The binder covers a patch on the resolvase/invertase-type recombinase catalytic domain of a Romboutsia protein, where a loop and the following helix present hydrophobic side chains with acidic ones alongside. The binder is a nanobody, numbered sequentially along its chain. All structures and outcomes here are unverified predictions from a structural model, not measurements.

Target: MSHPIDNYINYKNENVAIYTKKEFENQNIYEHMVGKVSWMHIELEDFGVNIIEFIDSHEEGSYKEINRLIKSVNQGEIQAVLVWDFNEIPLELRISLVEECSKRNVYIDGFLTSLEIKDNN

Starting nanobody: QVQLVESGGGSVQAGGSLRLSCVASGDTSDFVLLGWFRQAPGKEREGVAALTVSIGETYYADSVKGRFTVSLDNAKNTVYLQMNSLKPEDTALYYCAAISRSSRYRLERMKWNYWGQGTQVTVSA

Backbone model:
């Protein structure tokens, strides 16, 4: 595979979680047409995965969906995770998500960024 | 070499319709999105409509929803923009564009990396 996103082909018919924070109403990643959630669907659509969305609001302090994701990983409901940008996730929650994925053998990668804590393994 | 060539532009009165065509040639096997952009004089270029090549899901700017329809004819390698109920503010140079999945870098996978030269649409009051 030539790009990390191609690893998600291994999860055909399995539950793949996508995570991001909502963009602001006038935010336009693709010149006013396609947002972050839609783009993650575009990247995964050819792989035949079962997409489960975990989308937090852009309101500061709102982390309901990332916590729900961590719980779902803990419960064995999720086989792989794609986050839009690890920098959207506060460090403590990012570490918790990554550790839970490692414990459960759940593949995790970011679309815009890789894990920033590789030296902390 | 990939080329995108638009046609179908012209002048029309408000309330009229036009259909733009964009013929893609060359190696199009890695295309993920095909879309239409427009740029009016003195304004920034803006996205108008797009569709996914694999399943045909469509996306529209709010300003054109319900009036414009994007579609793809895979047999002809041609993407269309049907523009109905045209308004003077739709006056612009319209570009066909594509995103290729061949990019190796995370940010570049979202880059519109193929562009046509544009076709003019003019809507008079």
């Amino acid at each position: 595979m030539s790009h990390p996103i191609d690893n998600y082909i291994n999860y055909k018919n399995e539950n793949v979680a996508i995570y991001t924070k909502k963009e602001f109403e006038n935010q336009n990643i693709y010149e006013h047409m396609v947002g972050k959630v839609s783009w993650m669907h575009i990247e995964l659509e050819d792989f035949g995965v079962n997409i489960i969305e975990f989308i937090d609001s852009h309101e500061e302090g709102s982390y309901k969906e990332i916590n729900r994701l961590i719980k779902s990983v803990n419960q064995g409901e999720i086989q792989a995770v794609l986050v839009w940008d690890f920098n959207e996730i506060p460090l403590e929650l990012r570490i918790s998500l990554v550790e839970e994925c490692s414990k459960r053998n759940v593949y995790i990668d970011g679309f815009l960024t890789s894990l920033e804590i590789k030296d902390n393994n | 070499q990939v080329q995108l060539v638009e046609s179908g532009g012209g002048s029309v009165q408000a309330g009229g319709s036009l259909r733009l065509s964009c013929v893609a040639s060359g190696d199009t096997s890695d295309f993920v999105l095909l879309g239409w952009f427009r740029q009016a004089p003195g304004k920034e270029r803006e996205g108008v409509a797009a569709l996914t090549v694999s399943i045909g899901e469509t996306y529209y700017a709010d300003s054109v929803k319900g009036r414009f329809t994007v579609s793809l004819d895979n047999a002809k390698n041609t993407v269309y923009l049907q523009m109905n109920s045209l308004k003077p503010e739709d006056t612009a140079l319209y570009y066909c564009a594509a995103i290729s999945r061949s990019s190796r870098y995370r940010l570049e996978r979202m880059k519109w990396n193929y562009w046509g030269q544009g076709t003019q649409v003019t809507v008079s009051a």

Each round makes substitutions in the template, meaning the best design so far.

## Round 1: S54R

Variant S54R is predicted to bind about as well as the template. In CDR2, S54 hydrogen-bonds to the target's E45 and D46, whereas arginine lies against D46 and forms a salt bridge with it. The charge suits this acidic spot, but framework R45 loses its salt bridge to target E31, so gains and losses may cancel. Serine stays.

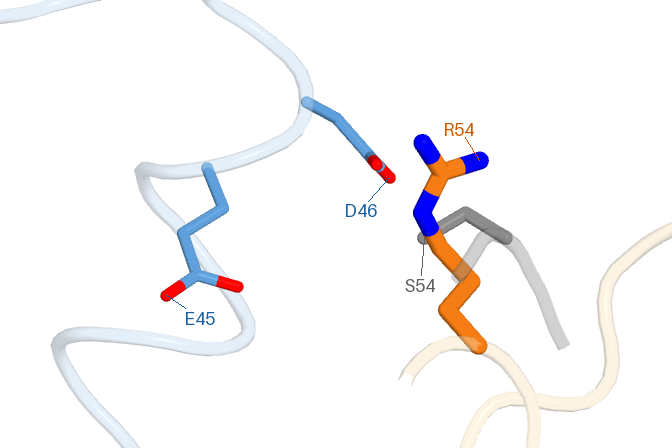
S54R beside target E45 and D46, with the old side chain gray, the new one orange and target residues blue. Here and below, any dashes link polar atoms that lie close in one sampled model; the description keeps to bonds found in a majority of the models.

## Round 2: L33N, T52S, R101L, Y105F

With L33N, T52S, R101L and Y105F, the complex is expected to be far less stable. The model cannot place this variant reliably. In the template, L33 rests on target W39 and I42, T52 meets I42, R101 pairs with D46, and Y105 only grazes H3. Losing both hydrophobic contact and a charge pair could explain the result, though no substitution is isolated.

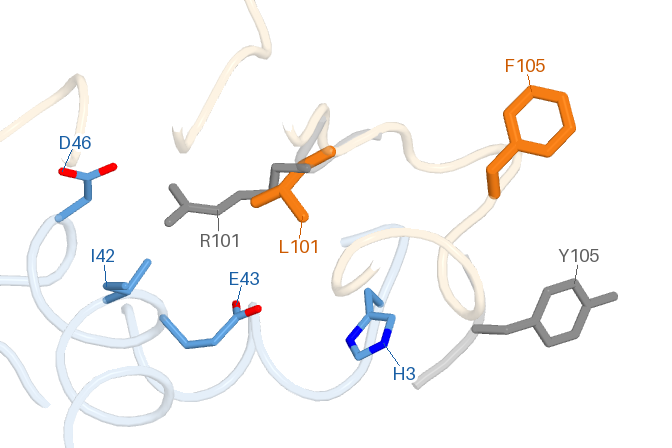
R101L and Y105F laid onto the template's pose, near target H3, I42, E43 and D46.

## Round 3: L33V

The predicted effect of L33V on binding is positive. This CDR1 residue trades contact with the target's I42 for V34 while keeping W39. Its neighbor V32 takes over I42, binder Y59 gains a hydrogen bond to S38, and R101 adds a salt bridge to E45, although framework contacts with E31 and M33 go. The shorter hydrophobic side chain probably lets the loops settle better against the helix. This becomes the template.

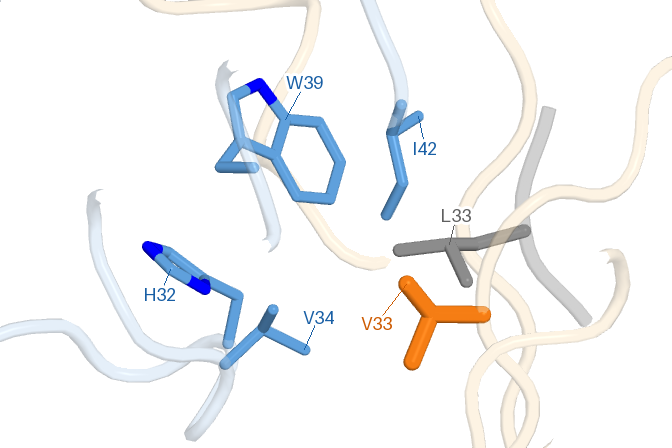
L33V with target H32, V34, W39 and I42.

## Round 4: V32L, I99Q, S103A, R109K

The variant carrying V32L, I99Q, S103A and R109K is modelled as a severely compromised binder, without a dependable binding mode. In the template, V32 and I99 both touch target W39, S103 skims H3, and R109 pairs with E43. A polar glutamine and a bulkier leucine around W39 are plausible problems, but their effects cannot be separated from the rest.

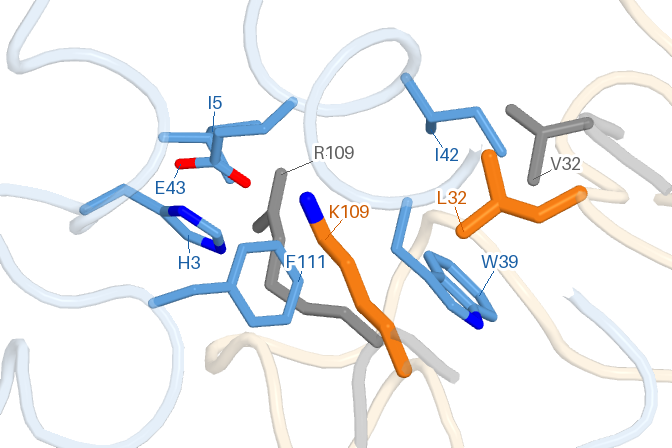
R109K and V32L with target H3, I5, W39, I42, E43 and F111.

## Round 5: V33T, S54A, Y105V, R109K

If the binder acquires V33T, S54A, Y105V and R109K, the predicted complex is much less stable. The nanobody shifts, and T33 meets target M33 instead of V34 and W39. A54 gives up the hydrogen bond to E45 and sits by S38 and I42, while position 105 still contributes little. K109 does not keep arginine's pairing with E43, and R101 loses its salt bridges to E45 and D46. The new contacts apparently cannot replace the old ones.

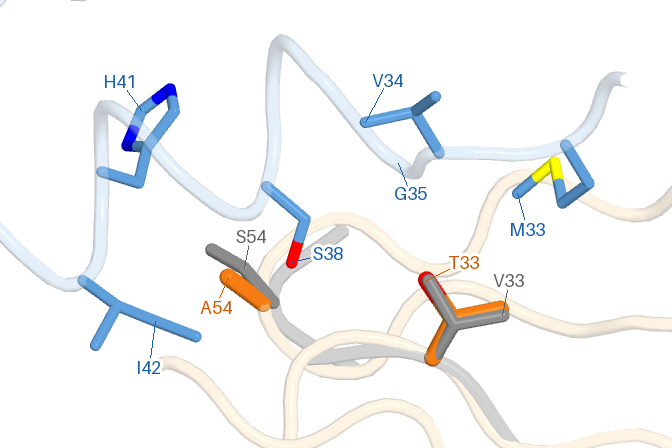
V33T and S54A with target M33, V34, G35, S38, H41 and I42, the old binder laid onto the new pose.

## Round 6: I99L

The computed effect of I99L is strongly negative. I99 in CDR3 sits against the target's W39, and with leucine no convincing pose emerges. The two side chains are equally large and similarly hydrophobic, so shape is the likely issue: isoleucine branches closer to the backbone, which may support both this contact and the loop.

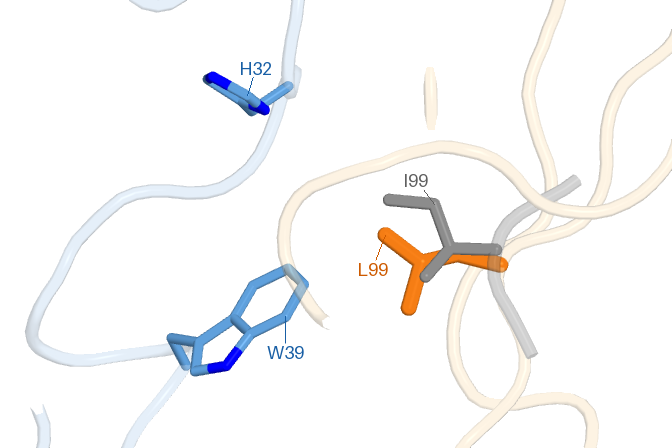
I99L with target H32 and W39.

## Round 7: E57T

Variant E57T behaves as an improved binder in the model. E57 in CDR2 hydrogen-bonds to target S38, which threonine hardly reaches. Binder I55 gains contact with H41, while S54 loses its hydrogen bond to E45. These contacts do not clearly explain the gain. Removing a negative charge facing an acidic surface may help, since E57 lies close to target E45 in the starting design. T57 is carried forward.

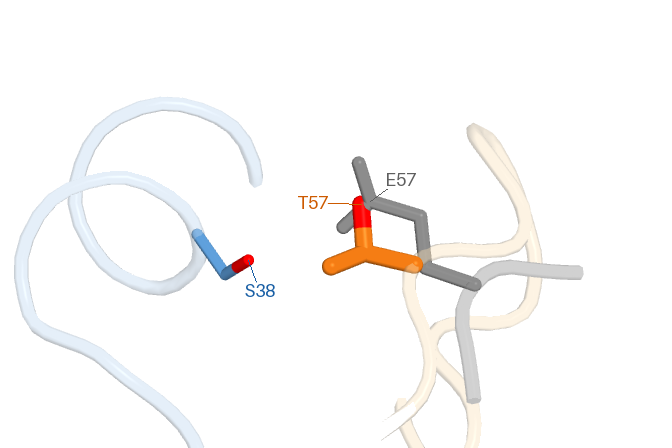
E57T beside target S38.

## Round 8: V32T, A50M, T52L, R109N

Given V32T, A50M, T52L and R109N, the complex is predicted to be far less stable, and its arrangement is uncertain. In the template, V32 touches target I42, A50 touches M33, T52 brushes V34, S38 and I42, and R109 meets I5 and E43. Enlarging both 50 and 52 may crowd CDR2, but any of the four could contribute.

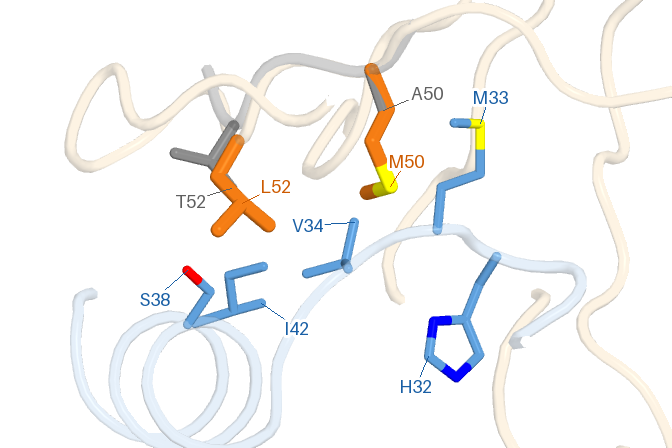
A50M and T52L laid onto the template's pose, near target H32, M33, V34, S38 and I42.

## Round 9: V33A, A50G, T57L, Y105N

The combined effect of V33A, A50G, T57L and Y105N on predicted binding is sharply negative. A33 loses target W39 and scarcely reaches V34, and G50 keeps little of the contact with M33. Position 57 stays marginal and 105 remains unengaged. The pose moves, and binder W112 loses its hydrogen bond to the E31 backbone. Trimming side chains over the hydrophobic patch probably leaves too little to hold it.

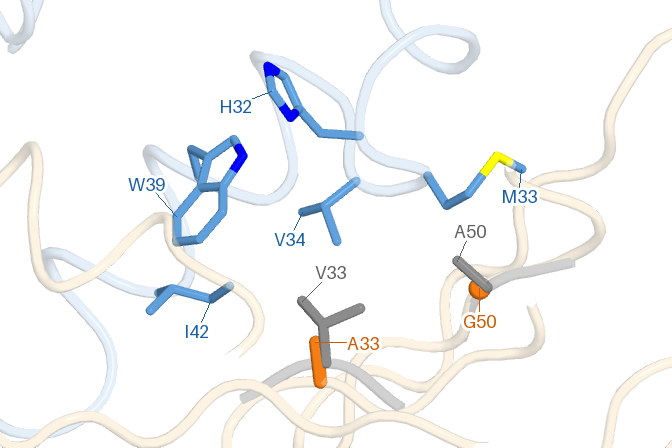
V33A and A50G with target H32, M33, V34, W39 and I42.

## Round 10: M110L

Variant M110L is computed to be a weaker binder. M110 in CDR3 spans the target's H32, W39 and F111, while leucine keeps H32 and W39 but misses F111. Methionine's longer, flexible chain seems better able to reach across these rings, so it stays.

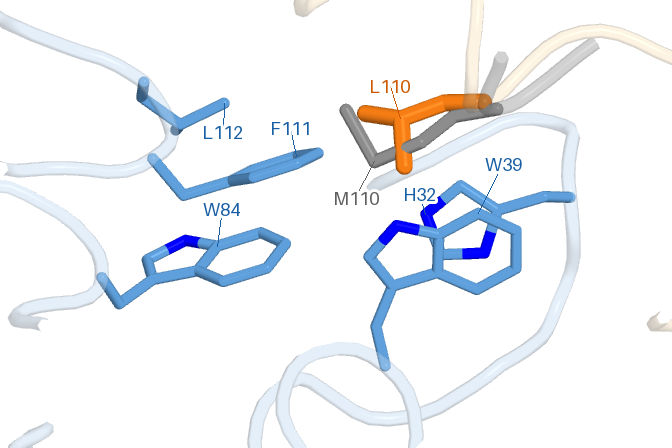
M110L with target H32, W39, W84, F111 and L112.

## Round 11: I55L

With I55L, the complex should be about as stable as before, according to the model. Either CDR2 side chain leans on target H41, suggesting that this contact tolerates a change in branching. The template is unchanged.

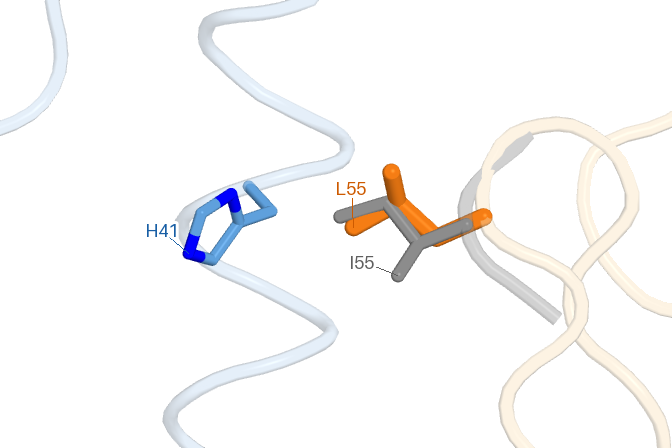
I55L beside target H41.

## Round 12: T57I, S102D, M110R, W112Y

The modelled effect of T57I, S102D, M110R and W112Y together is heavily negative, with no trustworthy placement. T57 and S102 make little or no contact in the template, while W112 lies against target H32 and hydrogen-bonds to the E31 backbone. M110R puts a charge where methionine meets W39 and F111, and S102D adds an acid next to R101. Both are suspects, though neither is tested alone.

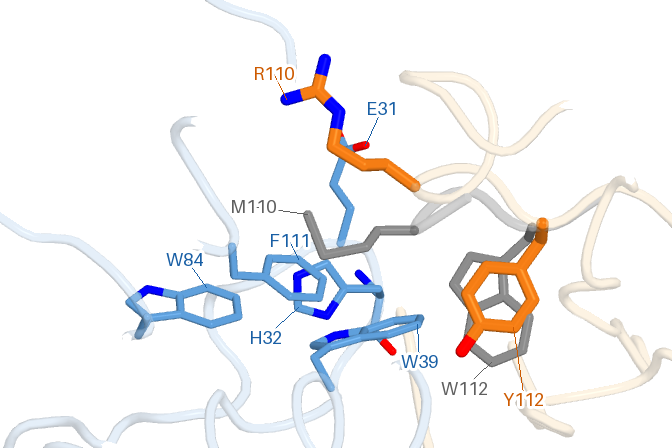
M110R and W112Y laid onto the template's pose, near target E31, H32, W39, W84 and F111.

## Round 13: R109T

Variant R109T is predicted to be roughly equivalent to the template. This CDR3 position gives up contact with target I5 and the salt bridge to E43, and touches W39 instead. The salt bridge therefore looks replaceable, so its loss alone is unlikely to explain rounds 4, 5 and 8. Arginine is retained.

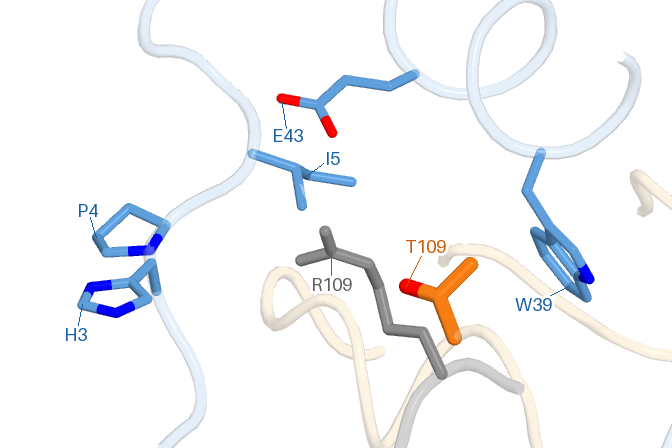
R109T with target H3, P4, I5, W39 and E43.

## Round 14: T52V, S54R, I55L, W112Y

Once the binder acquires T52V, S54R, I55L and W112Y, the complex is expected to be more stable. V52 sits firmly against target V34 and I42, which threonine only brushes. R54 turns a faint contact with E45 into salt bridges with E45 and D46, and L55 adds S38 to its H41 contact. Y112 stays against H32, hydrogen-bonding to that residue's backbone instead of E31's. Binder A50 loses M33.

Hydrophobic fit and complementary charge both plausibly help, but no single substitution earns the credit. S54R alone is neutral on the starting design, as is I55L on this template. All four are carried forward.

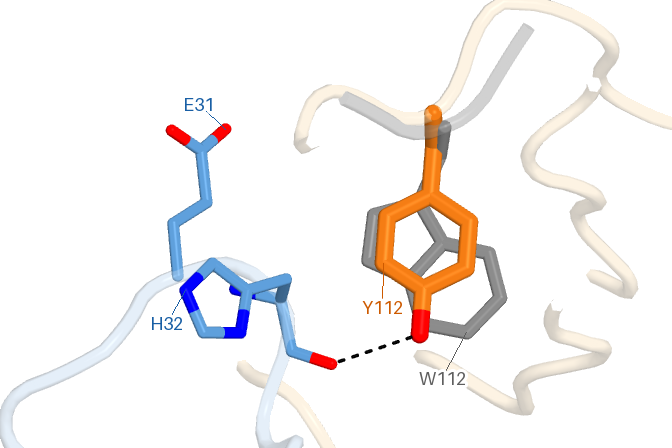
W112Y with target E31 and H32.

## Round 15: R101N

R101N has a large negative effect on predicted binding. R101 in CDR3 forms salt bridges with target E45 and D46 and hydrogen-bonds to the I42 backbone. Short, neutral asparagine keeps none of this and merely grazes L112 in a shifted pose. Arginine's reach and charge appear to anchor the nanobody.

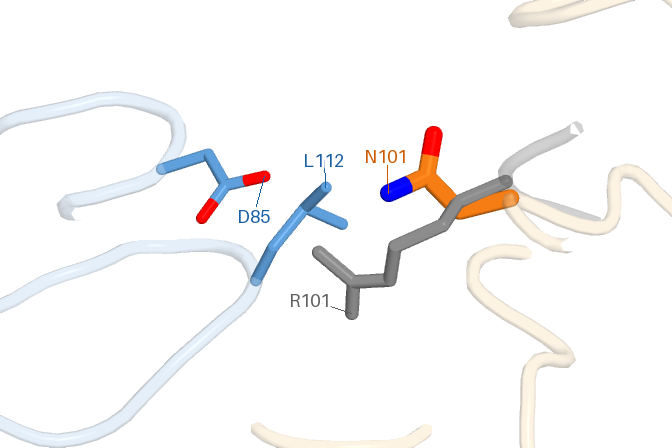
R101N with target D85 and L112, the old binder laid onto the new pose.

## Round 16: Y59W

Variant Y59W comes out of the model as a poorer binder. Y59 in CDR2 lies along target Q27, M33, V34, G35 and S38, hydrogen-bonding to S38 and the G35 backbone. Tryptophan retains only M33, and new contacts from binder F37 and A50 to that residue do not compensate. The larger ring, lacking tyrosine's hydroxyl, probably fits less well.

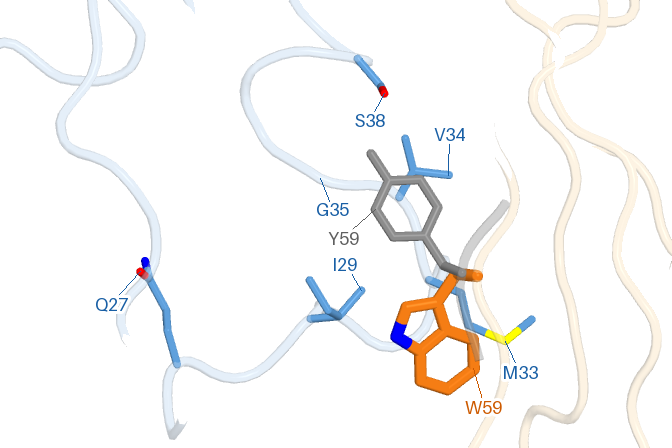
Y59W with target Q27, I29, M33, V34, G35 and S38.

## What this target wants

The best design is the round 14 template, carrying L33V, T52V, S54R, I55L, E57T and W112Y. It is predicted to bind far better than the start, with a confidently modelled interface.

Final nanobody: QVQLVESGGGSVQAGGSLRLSCVASGDTSDFVVLGWFRQAPGKEREGVAALVVRLGTTYYADSVKGRFTVSLDNAKNTVYLQMNSLKPEDTALYYCAAISRSSRYRLERMKYNYWGQGTQVTVSA

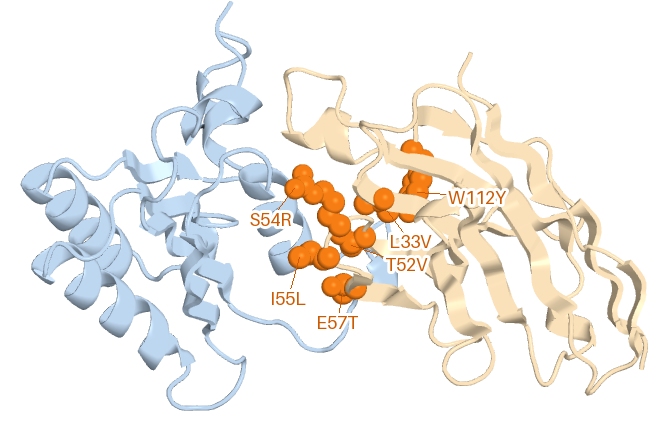
The final complex, with the target pale blue, the binder pale orange and side chains that differ from the start as orange spheres.

The predictions favor closely fitted hydrophobic side chains over the target's V34, W39 and I42: valines at binder positions 32, 33 and 52, isoleucine at 99, and methionine at 110 reaching to F111. Tyrosine at 59 supplies both surface contact and hydrogen bonds, and an aromatic at 112 covers target H32.

At the acidic edge, they favor arginine at 101, joined by R54, against E45 and D46. Binder R106 pairs with target E43 and D109, though it is never varied. Positions 55 and 109 tolerate some change.

The models argue against glutamate at 57, removing the charge at 101, and several conservative-looking swaps: leucine at 33, 99 or 110, and tryptophan at 59. Charged or polar residues on the hydrophobic patch also look risky, though that evidence comes from combined substitutions.